This handout follows one small protein binder, 79 residues long, as it is altered step by step against a bacterial target: a DNA breaking-rejoining protein from Eubacteriales, shown here as a sequence that may be just one domain of it.

Target sequence: MQQIICKTGCIQSVGGAIDSTAAQYTITAHVKLYNAVQSARLTVVLQKNVQTWSGTWDDIFVFSAGGAGSAALAHEMRLSSGVYRAKIIADVYDPGGIRADTSTVYTAERIVS

Starting binder sequence: MKNPKFVSSFKSGKALVLRFQSPEDEIAKLFVLLDENGEYAIFSQMGKGTIPFSSLDEDAREEIKRVLRERGIENVEFL

Predicted structure:
Amino acid sequence: MQQIICKTGCIQSVGGAIDSTAAQYTITAHVKLYNAVQSARLTVVLQKNVQTWSGTWDDIFVFSAGGAGSAALAHEMRLSSGVYRAKIIADVYDPGGIRADTSTVYTAERIVS
Amino acid sequence: MKNPKFVSSFKSGKALVLRFQSPEDEIAKLFVLLDENGEYAIFSQMGKGTIPFSSLDEDAREEIKRVLRERGIENVEFL
Repeated sequence: MQQIICKTGCIQSVGGAIDSTAAQYTITAHVKLYNAVQSARLTVVLQKNVQTWSGTWDDIFVFSAGGAGSAALAHEMRLSSGVYRAKIIADVYDPGGIRADTSTVYTAERIVS
Repeated sequence: MKNPKFVSSFKSGKALVLRFQSPEDEIAKLFVLLDENGEYAIFSQMGKGTIPFSSLDEDAREEIKRVLRERGIENVEFL
């Protein structure tokens, strides 16, 4: 059985953000595929900047979610002061489980006071 | 989740996110992620990942539709 080949990529949209919501922060991410027969896996790595001049980022938490044709996740949590971003990885799989595409994007940096 | 009520909205990148919470369960939170062009919505419950719209309880589906209608958002594909 042949793998589904996406000539212009399998991902219609991928993104997310870190937002202030009341007394906590909400981390959101989503992915939408062009073809609903494929599945998506979202992996979101919350990162904290630990050395400003070196650009060093520590992985704080990892969240994941999957779905047919699309996936989304949202988590609320308290964050200590610092600078954060989320690394969003979207993996796309054919029905047989072969990875057909992947994409990595980052949210804008969020300064937590 | 029982009897979810709209709480707030915020932007997630270019997507609009609607947050819903059950008054009876402070931990149960449902998020509706609406495409920037208003073409589709993806649903996620905290702790459960992605949830298809058809798998949501009837009261959740009704509250989502009510809020979208109130905001003038039409012709959205519920994923």

In its modelled pose, the starting design lays a set of strands across the target. On the binder's first strand, Phe10 rests against the target's Asp19, Thr21, Thr26 and Thr28, while Ser12 hydrogen-bonds to Thr28 and to the backbone of Ala17. On the neighboring strands, Arg19 and Lys29 form salt bridges with the target's Glu76, and Phe31 covers Thr26, Ala74 and Glu76. Further along, Ile42, Ser44 and Thr50 line up with the target stretch from Gly66 to Leu73, and Tyr40 and Leu79 lie against Lys32.

Each effect described below comes from an interface score computed by a structure prediction model; the structures are computed too, and nothing here has been measured. Whether any of these designs really binds is unknown. Each new design starts from the current lead, the best one so far, so try guessing each answer before reading on.

What happens if Thr50, on the binder's fifth strand, becomes leucine? In the starting design its side chain hydrogen-bonds to the backbone of the target's Gly66 and Ala72 and rests on Ala71. Thr50Leu is predicted to be strongly harmful, so the starting design remains the current lead. The model finds no placement for Leu50 that it trusts. A likely reason is that leucine's side chain cannot form hydrogen bonds, so those links to the backbone have no replacement.

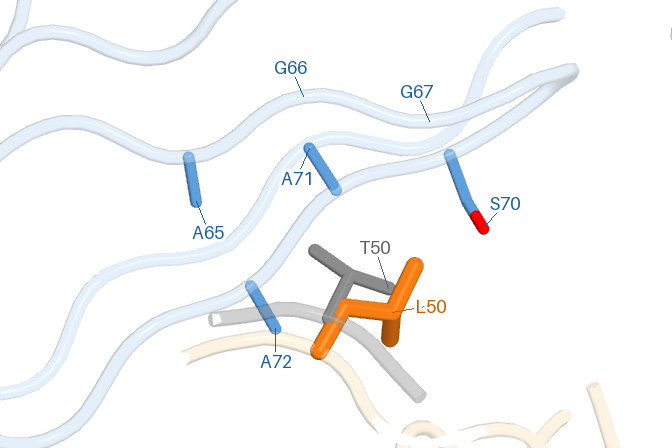
Thr50Leu beside the target's Gly66, Ser70, Ala71 and Ala72, with the old side chain in gray, the new one in orange and the target's residues in blue. The close-ups each come from a single predicted structure, whose polar contacts are dashed; the text goes by what most predictions agree on, which may be fewer bonds.

Can a polar side chain do the work of Phe31, in the middle of the third strand? The phenylalanine covers the target's Thr26, Ala74 and Glu76, and the mutation is Phe31Gln. This design comes out far behind in the prediction, and the lead is unchanged. Gln31 makes only light contact with Thr28 and Ala74. Nearby, Phe10 loses Thr21 and Thr26, and Ser12 loses its bond to the backbone of Ala17. Glutamine probably cannot replace the broad, nonpolar surface of the aromatic ring.

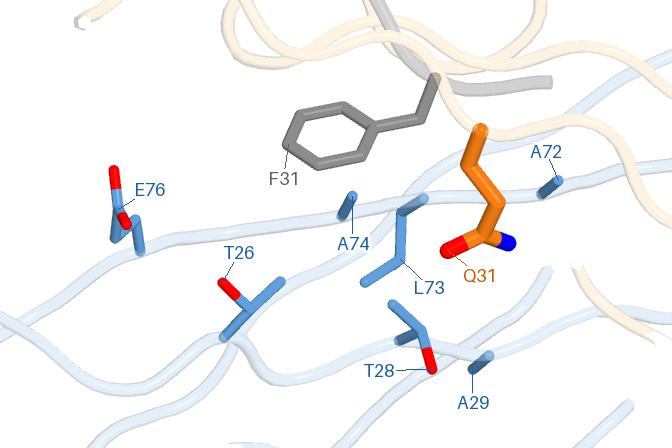
Phe31Gln near the target's Thr26, Thr28, Ala74 and Glu76.

What if three positions change together: Ala15Val, Arg19Tyr and Leu79Met? Ala15 grazes the target's His30, Arg19 forms a salt bridge with Glu76, and Leu79 lies on Lys32. The combination is predicted to be strongly harmful, and the starting design stays in front. Val15 still only grazes His30, and Met79 keeps Lys32 while adding Ser70, but Tyr19 merely brushes Glu76. Losing a positive charge opposite Glu76 may well contribute, though the design cannot separate the three mutations.

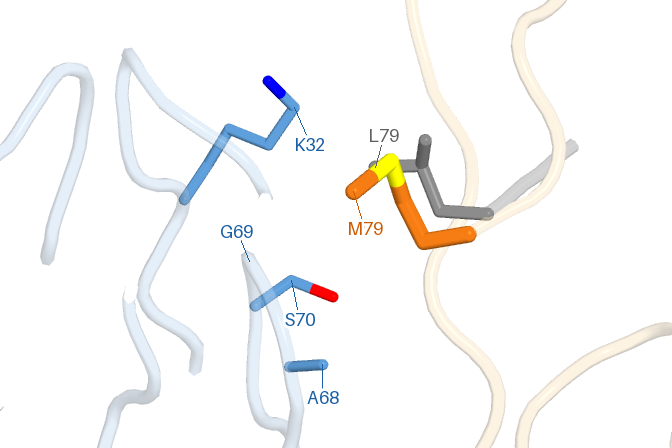
Leu79Met near the target's Lys32 and Ser70.

How about larger nonpolar groups near the edge of the interface? This design combines Ala15Leu, Tyr40Leu and Leu79Phe. In the current lead, Ala15 sits lightly by the target's His30, and both Tyr40 and Leu79 rest on Lys32. The trio falls far behind in the prediction and is not carried forward. With no reliable pose for the new side chains, the contacts cannot say which mutation does the damage, or how.

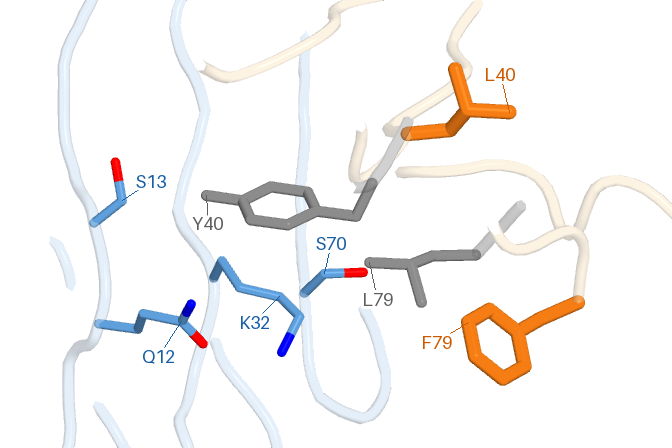
Tyr40Leu and Leu79Phe, laid onto the earlier design's pose, near the target's Gln12, Ser13, Lys32 and Ser70.

Would a long, charged side chain suit position 12? Here Ser12Lys joins Arg19Asn and Leu79Trp. Ser12 hydrogen-bonds to the target's Thr28 and to the backbone of Ala17, Arg19 pairs with Glu76, and Leu79 lies on Lys32. Together the mutations are predicted to be strongly harmful, leaving the current lead in place. None of the new side chains is placed with confidence. Arg19Asn does remove a positive charge facing Glu76, which may be part of the cost, but the shares remain unknown.

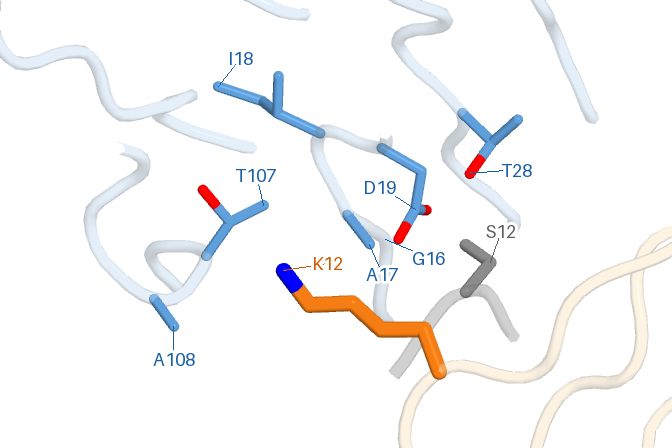
Ser12Lys, laid onto the earlier design's pose, near the target's Gly16, Ala17, Asp19 and Thr28.

Is a smaller nonpolar side chain enough at position 10, on the first strand? The mutation is Phe10Val, and the phenylalanine it replaces lies across the target's Asp19, Thr21, Thr26 and Thr28. Phe10Val is predicted to be harmful, a plain setback rather than a large one, and the lead does not change. Val10 just reaches Asp19 and Thr21. Ser12 also loses the backbone of Ala17, and Phe31 loses Thr26. Valine is probably too small to cover this row of threonines.

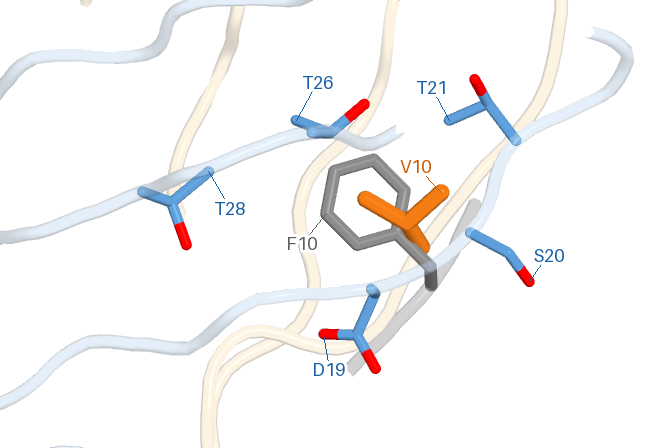
Phe10Val near the target's Asp19, Thr21, Thr26 and Thr28.

What follows when Phe10His, Lys29Asn and Thr50Val are made at once? Phe10 covers the threonine row, Lys29 forms a salt bridge with the target's Glu76 and lies along it, and Thr50 hydrogen-bonds to the backbone of Gly66 and Ala72. The prediction puts this design far behind, so it is dropped. No dependable pose emerges for the replacements. Valine resembles threonine in size but lacks its hydroxyl, so lost hydrogen bonds are one plausible cause among several.

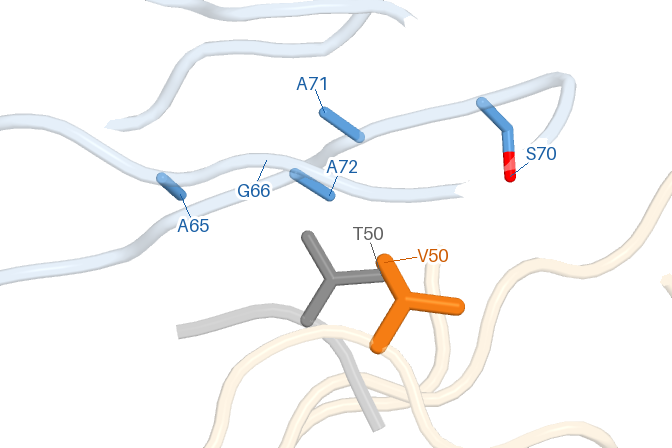
Thr50Val near the target's Gly66, Ser70, Ala71 and Ala72.

Can a loop glycine take on a side chain? Gly47 sits lightly against the target's His75, and the mutation is Gly47Asp. This one comes out behind in the prediction, by a plain margin, and the starting design is still the current lead. Asp47 makes light contact with Ala74 and His75. Elsewhere, the backbones of binder Gly13 and target Gly16 gain a hydrogen bond, while Phe10 loses Thr21. These mixed changes do not clearly explain the result.

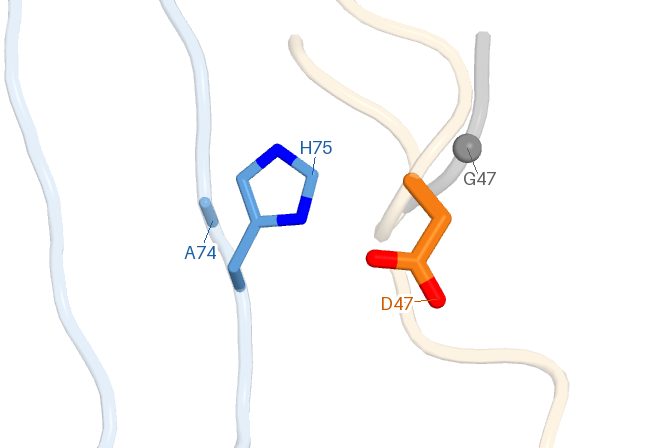
Gly47Asp near the target's Ala74 and His75.

If phenylalanine sits at position 31, might a larger aromatic residue sit there too? The mutation is Phe31Trp, and the old ring touches the target's Thr26, Ala74 and Glu76. It is predicted to be strongly harmful, and the lead stays put. Trp31 keeps Ala74 and Glu76 but gives up Thr26. Around it, Ser12 loses the backbone of Ala17, Lys29 no longer lies along Glu76, and Met46 loses His75. Tryptophan's extra bulk probably disturbs its neighbors.

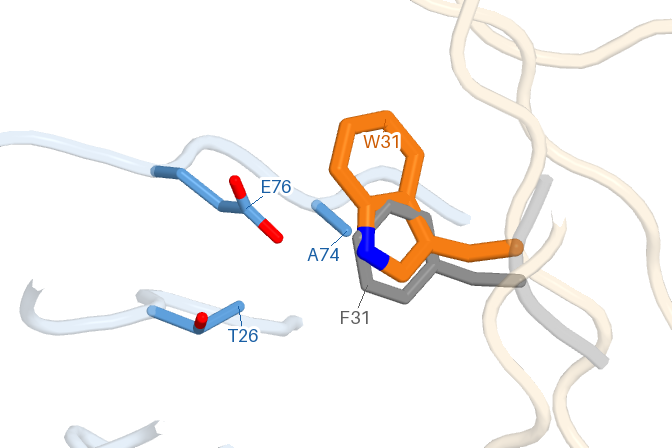
Phe31Trp near the target's Thr26, Ala74 and Glu76.

What do Ser8Glu, Leu33Phe and Leu79Val do as a set? Ser8, on the first strand, has no steady contact with the target. Leu33, on the third, lightly touches Thr28, Ala29, His30 and Ala72, and Leu79 lies on Lys32. The set comes out ahead in the prediction and becomes the current lead. Glu8 now meets Thr21, Phe33 rests firmly on Thr28, His30 and Ala72, and Val79 stays on Lys32. Ser12 trades the backbone of Ala17 for a hydrogen bond between its own backbone and His30, and Ala15 settles against His30. Phe33's larger surface may help, but this design alone cannot assign the credit.

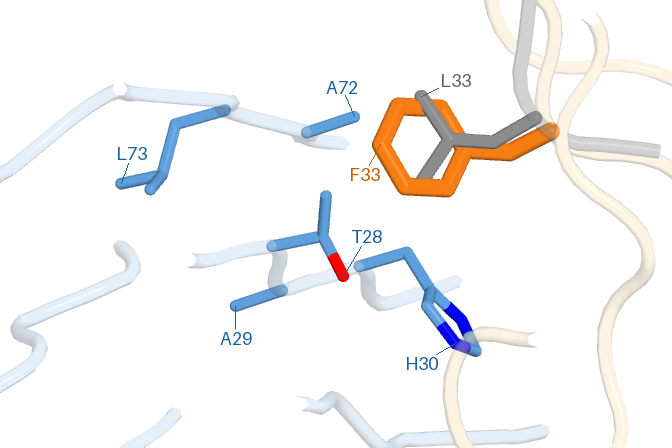
Leu33Phe near the target's Thr28, Ala29, His30 and Ala72.

How much rests on Phe33 itself? Phe33Leu reverts that one position in the new lead, where the ring lies on the target's Thr28, His30 and Ala72, and leaves Glu8 and Val79 alone. The reversal is predicted to be strongly harmful, so Phe33 stays. Leu33 returns to light contacts, and Ser12's backbone loses His30. Glu8 gains a hydrogen bond to the backbone of Ala22 but gives up its packing on Thr21. In this setting the ring matters, probably because leucine covers less of the surface.

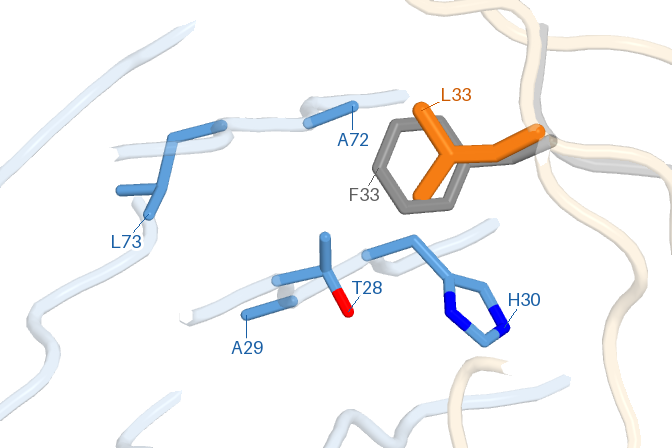
Phe33Leu near the target's Thr28, Ala29, His30 and Ala72.

What if Phe33Leu comes with Glu8Gln and Ser12Asp? In the current lead, Glu8 rests on the target's Thr21, Ser12 bonds to Thr28 through its side chain and to His30 through its backbone, and Phe33 covers Thr28, His30 and Ala72. The prediction places this design far behind, and the lead holds. Its new side chains have no trustworthy pose. Phe33Leu is already costly by itself, so this result says little about the other two mutations.

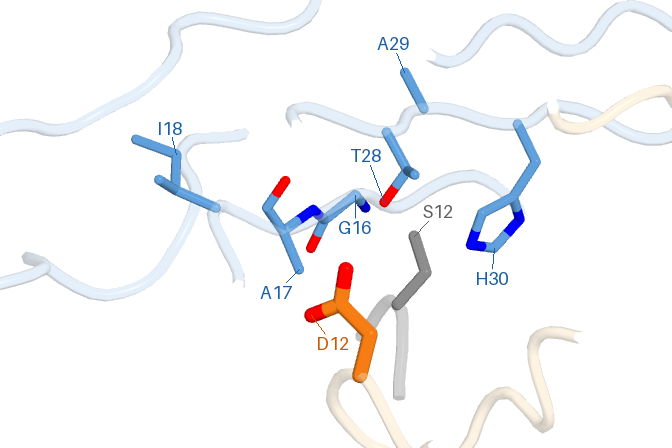
Ser12Asp, laid onto the earlier design's pose, near the target's Ala17, Thr28 and His30.

Does the charge on Glu39 matter? This loop residue only grazes the target's Gln12, and Glu39Gln keeps its size nearly the same while removing the negative charge. The mutation is predicted to be strongly harmful, and the current lead is kept. The model offers no firm position for Gln39. So slight a contact does not explain so large an effect, and the cause stays open.

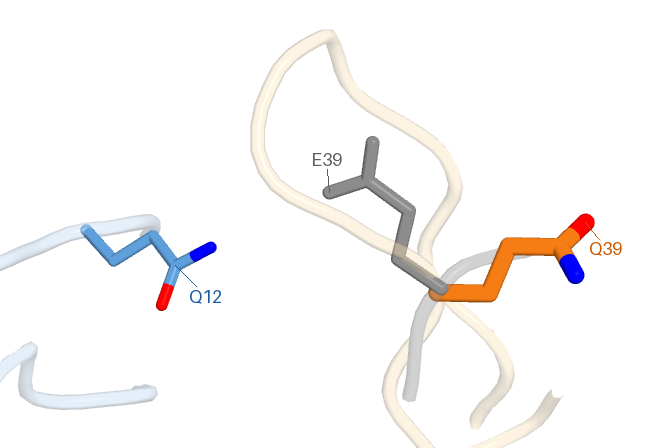
Glu39Gln, laid onto the earlier design's pose, near the target's Gln12.

Could position 8 be nonpolar instead? Glu8 rests on the target's Thr21, and the mutation is Glu8Leu. It lands far behind in the prediction, so Glu8 remains in the lead. Leu8 has no reliable placement. Since the spot is lined by a polar threonine, a side chain with no polar group is probably a poor match.

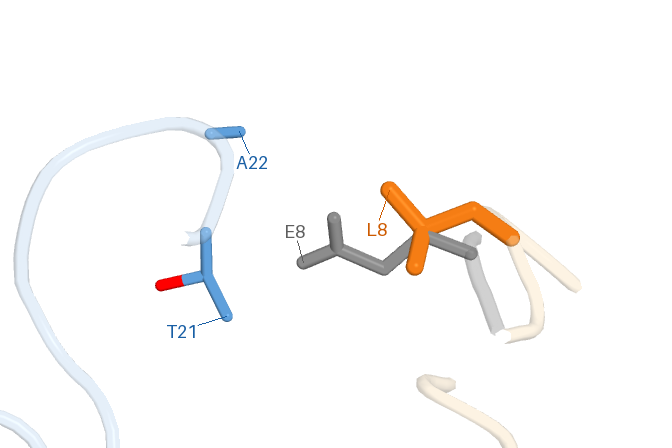
Glu8Leu, laid onto the earlier design's pose, near the target's Thr21 and Ala22.

What happens when Arg19Gly, Lys29Tyr and Phe33Asn are combined? In the current lead, Arg19 sits lightly by the target's Ala22 and Glu76, Lys29 holds a salt bridge with Glu76, and Phe33 covers Thr28, His30 and Ala72. The trio is predicted to be strongly harmful and is set aside. No pose can be relied on here either. It removes both positive charges near Glu76 as well as the ring at 33, and any of these losses could contribute.

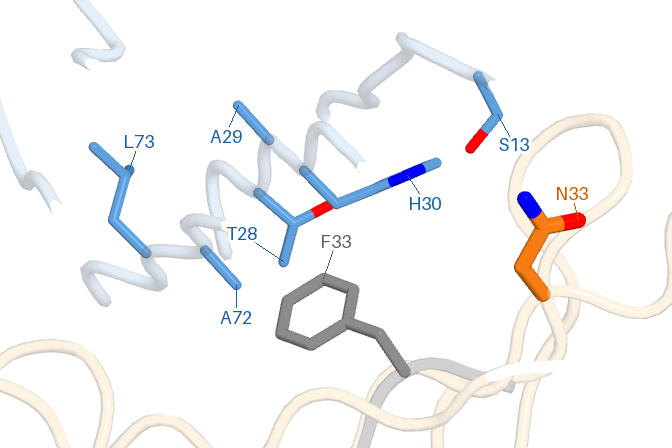
Phe33Asn, laid onto the earlier design's pose, near the target's Thr28, Ala29, His30 and Ala72.

Is a polar side chain any use at position 79, the binder's last residue? Val79 lies on the target's Lys32, and the mutation is Val79Gln. It comes out ahead in the prediction and is carried forward as the current lead. Gln79 still rests on Lys32. Meanwhile, Glu8 adds a hydrogen bond to the backbone of Ala22, and Ser12's side chain adds one to His30. A polar group may simply be more at ease beside a charged lysine.

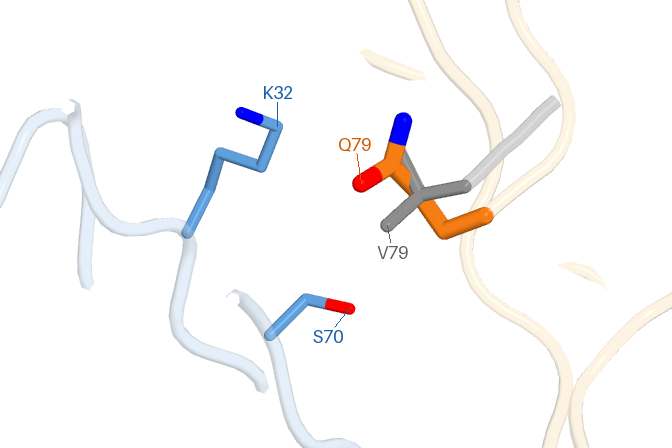
Val79Gln near the target's Lys32 and Ser70.

That last design is the overall best, and it is predicted to be far ahead of the starting one. It differs by Ser8Glu, Leu33Phe and Leu79Gln.

Final binder sequence: MKNPKFVESFKSGKALVLRFQSPEDEIAKLFVFLDENGEYAIFSQMGKGTIPFSSLDEDAREEIKRVLRERGIENVEFQ

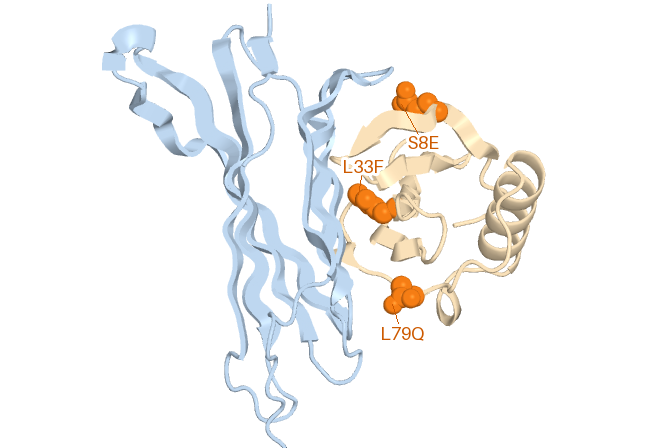
The whole final complex, with the target in pale blue, the binder in pale orange and the side chains that differ from the start as orange spheres.

What, then, does this target want from a binder? The predictions favor phenylalanine at positions 10, 31 and 33, spread over the target's threonines, His30, Ala72 and Ala74. Size matters: valine at 10 and leucine at 33 fall short, and at 31 both glutamine and tryptophan fail. They also favor threonine at 50, whose side chain reaches the backbone of Gly66 and Ala72; leucine there is costly, and valine fares badly in a combination.

Near the target's Thr21 and Ala22, glutamate at 8 is favored over leucine, although its advantage over the original serine is never tested alone. Beside Lys32, glutamine at 79 is favored over valine. Opposite Glu76, keeping Arg19 and Lys29 positively charged looks sensible, and so does keeping the small, hydrogen-bonding Ser12 near Thr28 and His30, but replacements at these positions appear only in combinations, so that advice is tentative. Finally, Glu39 and Gly47 are best left alone: changing either is predicted to be harmful, even though their light contacts do not show why.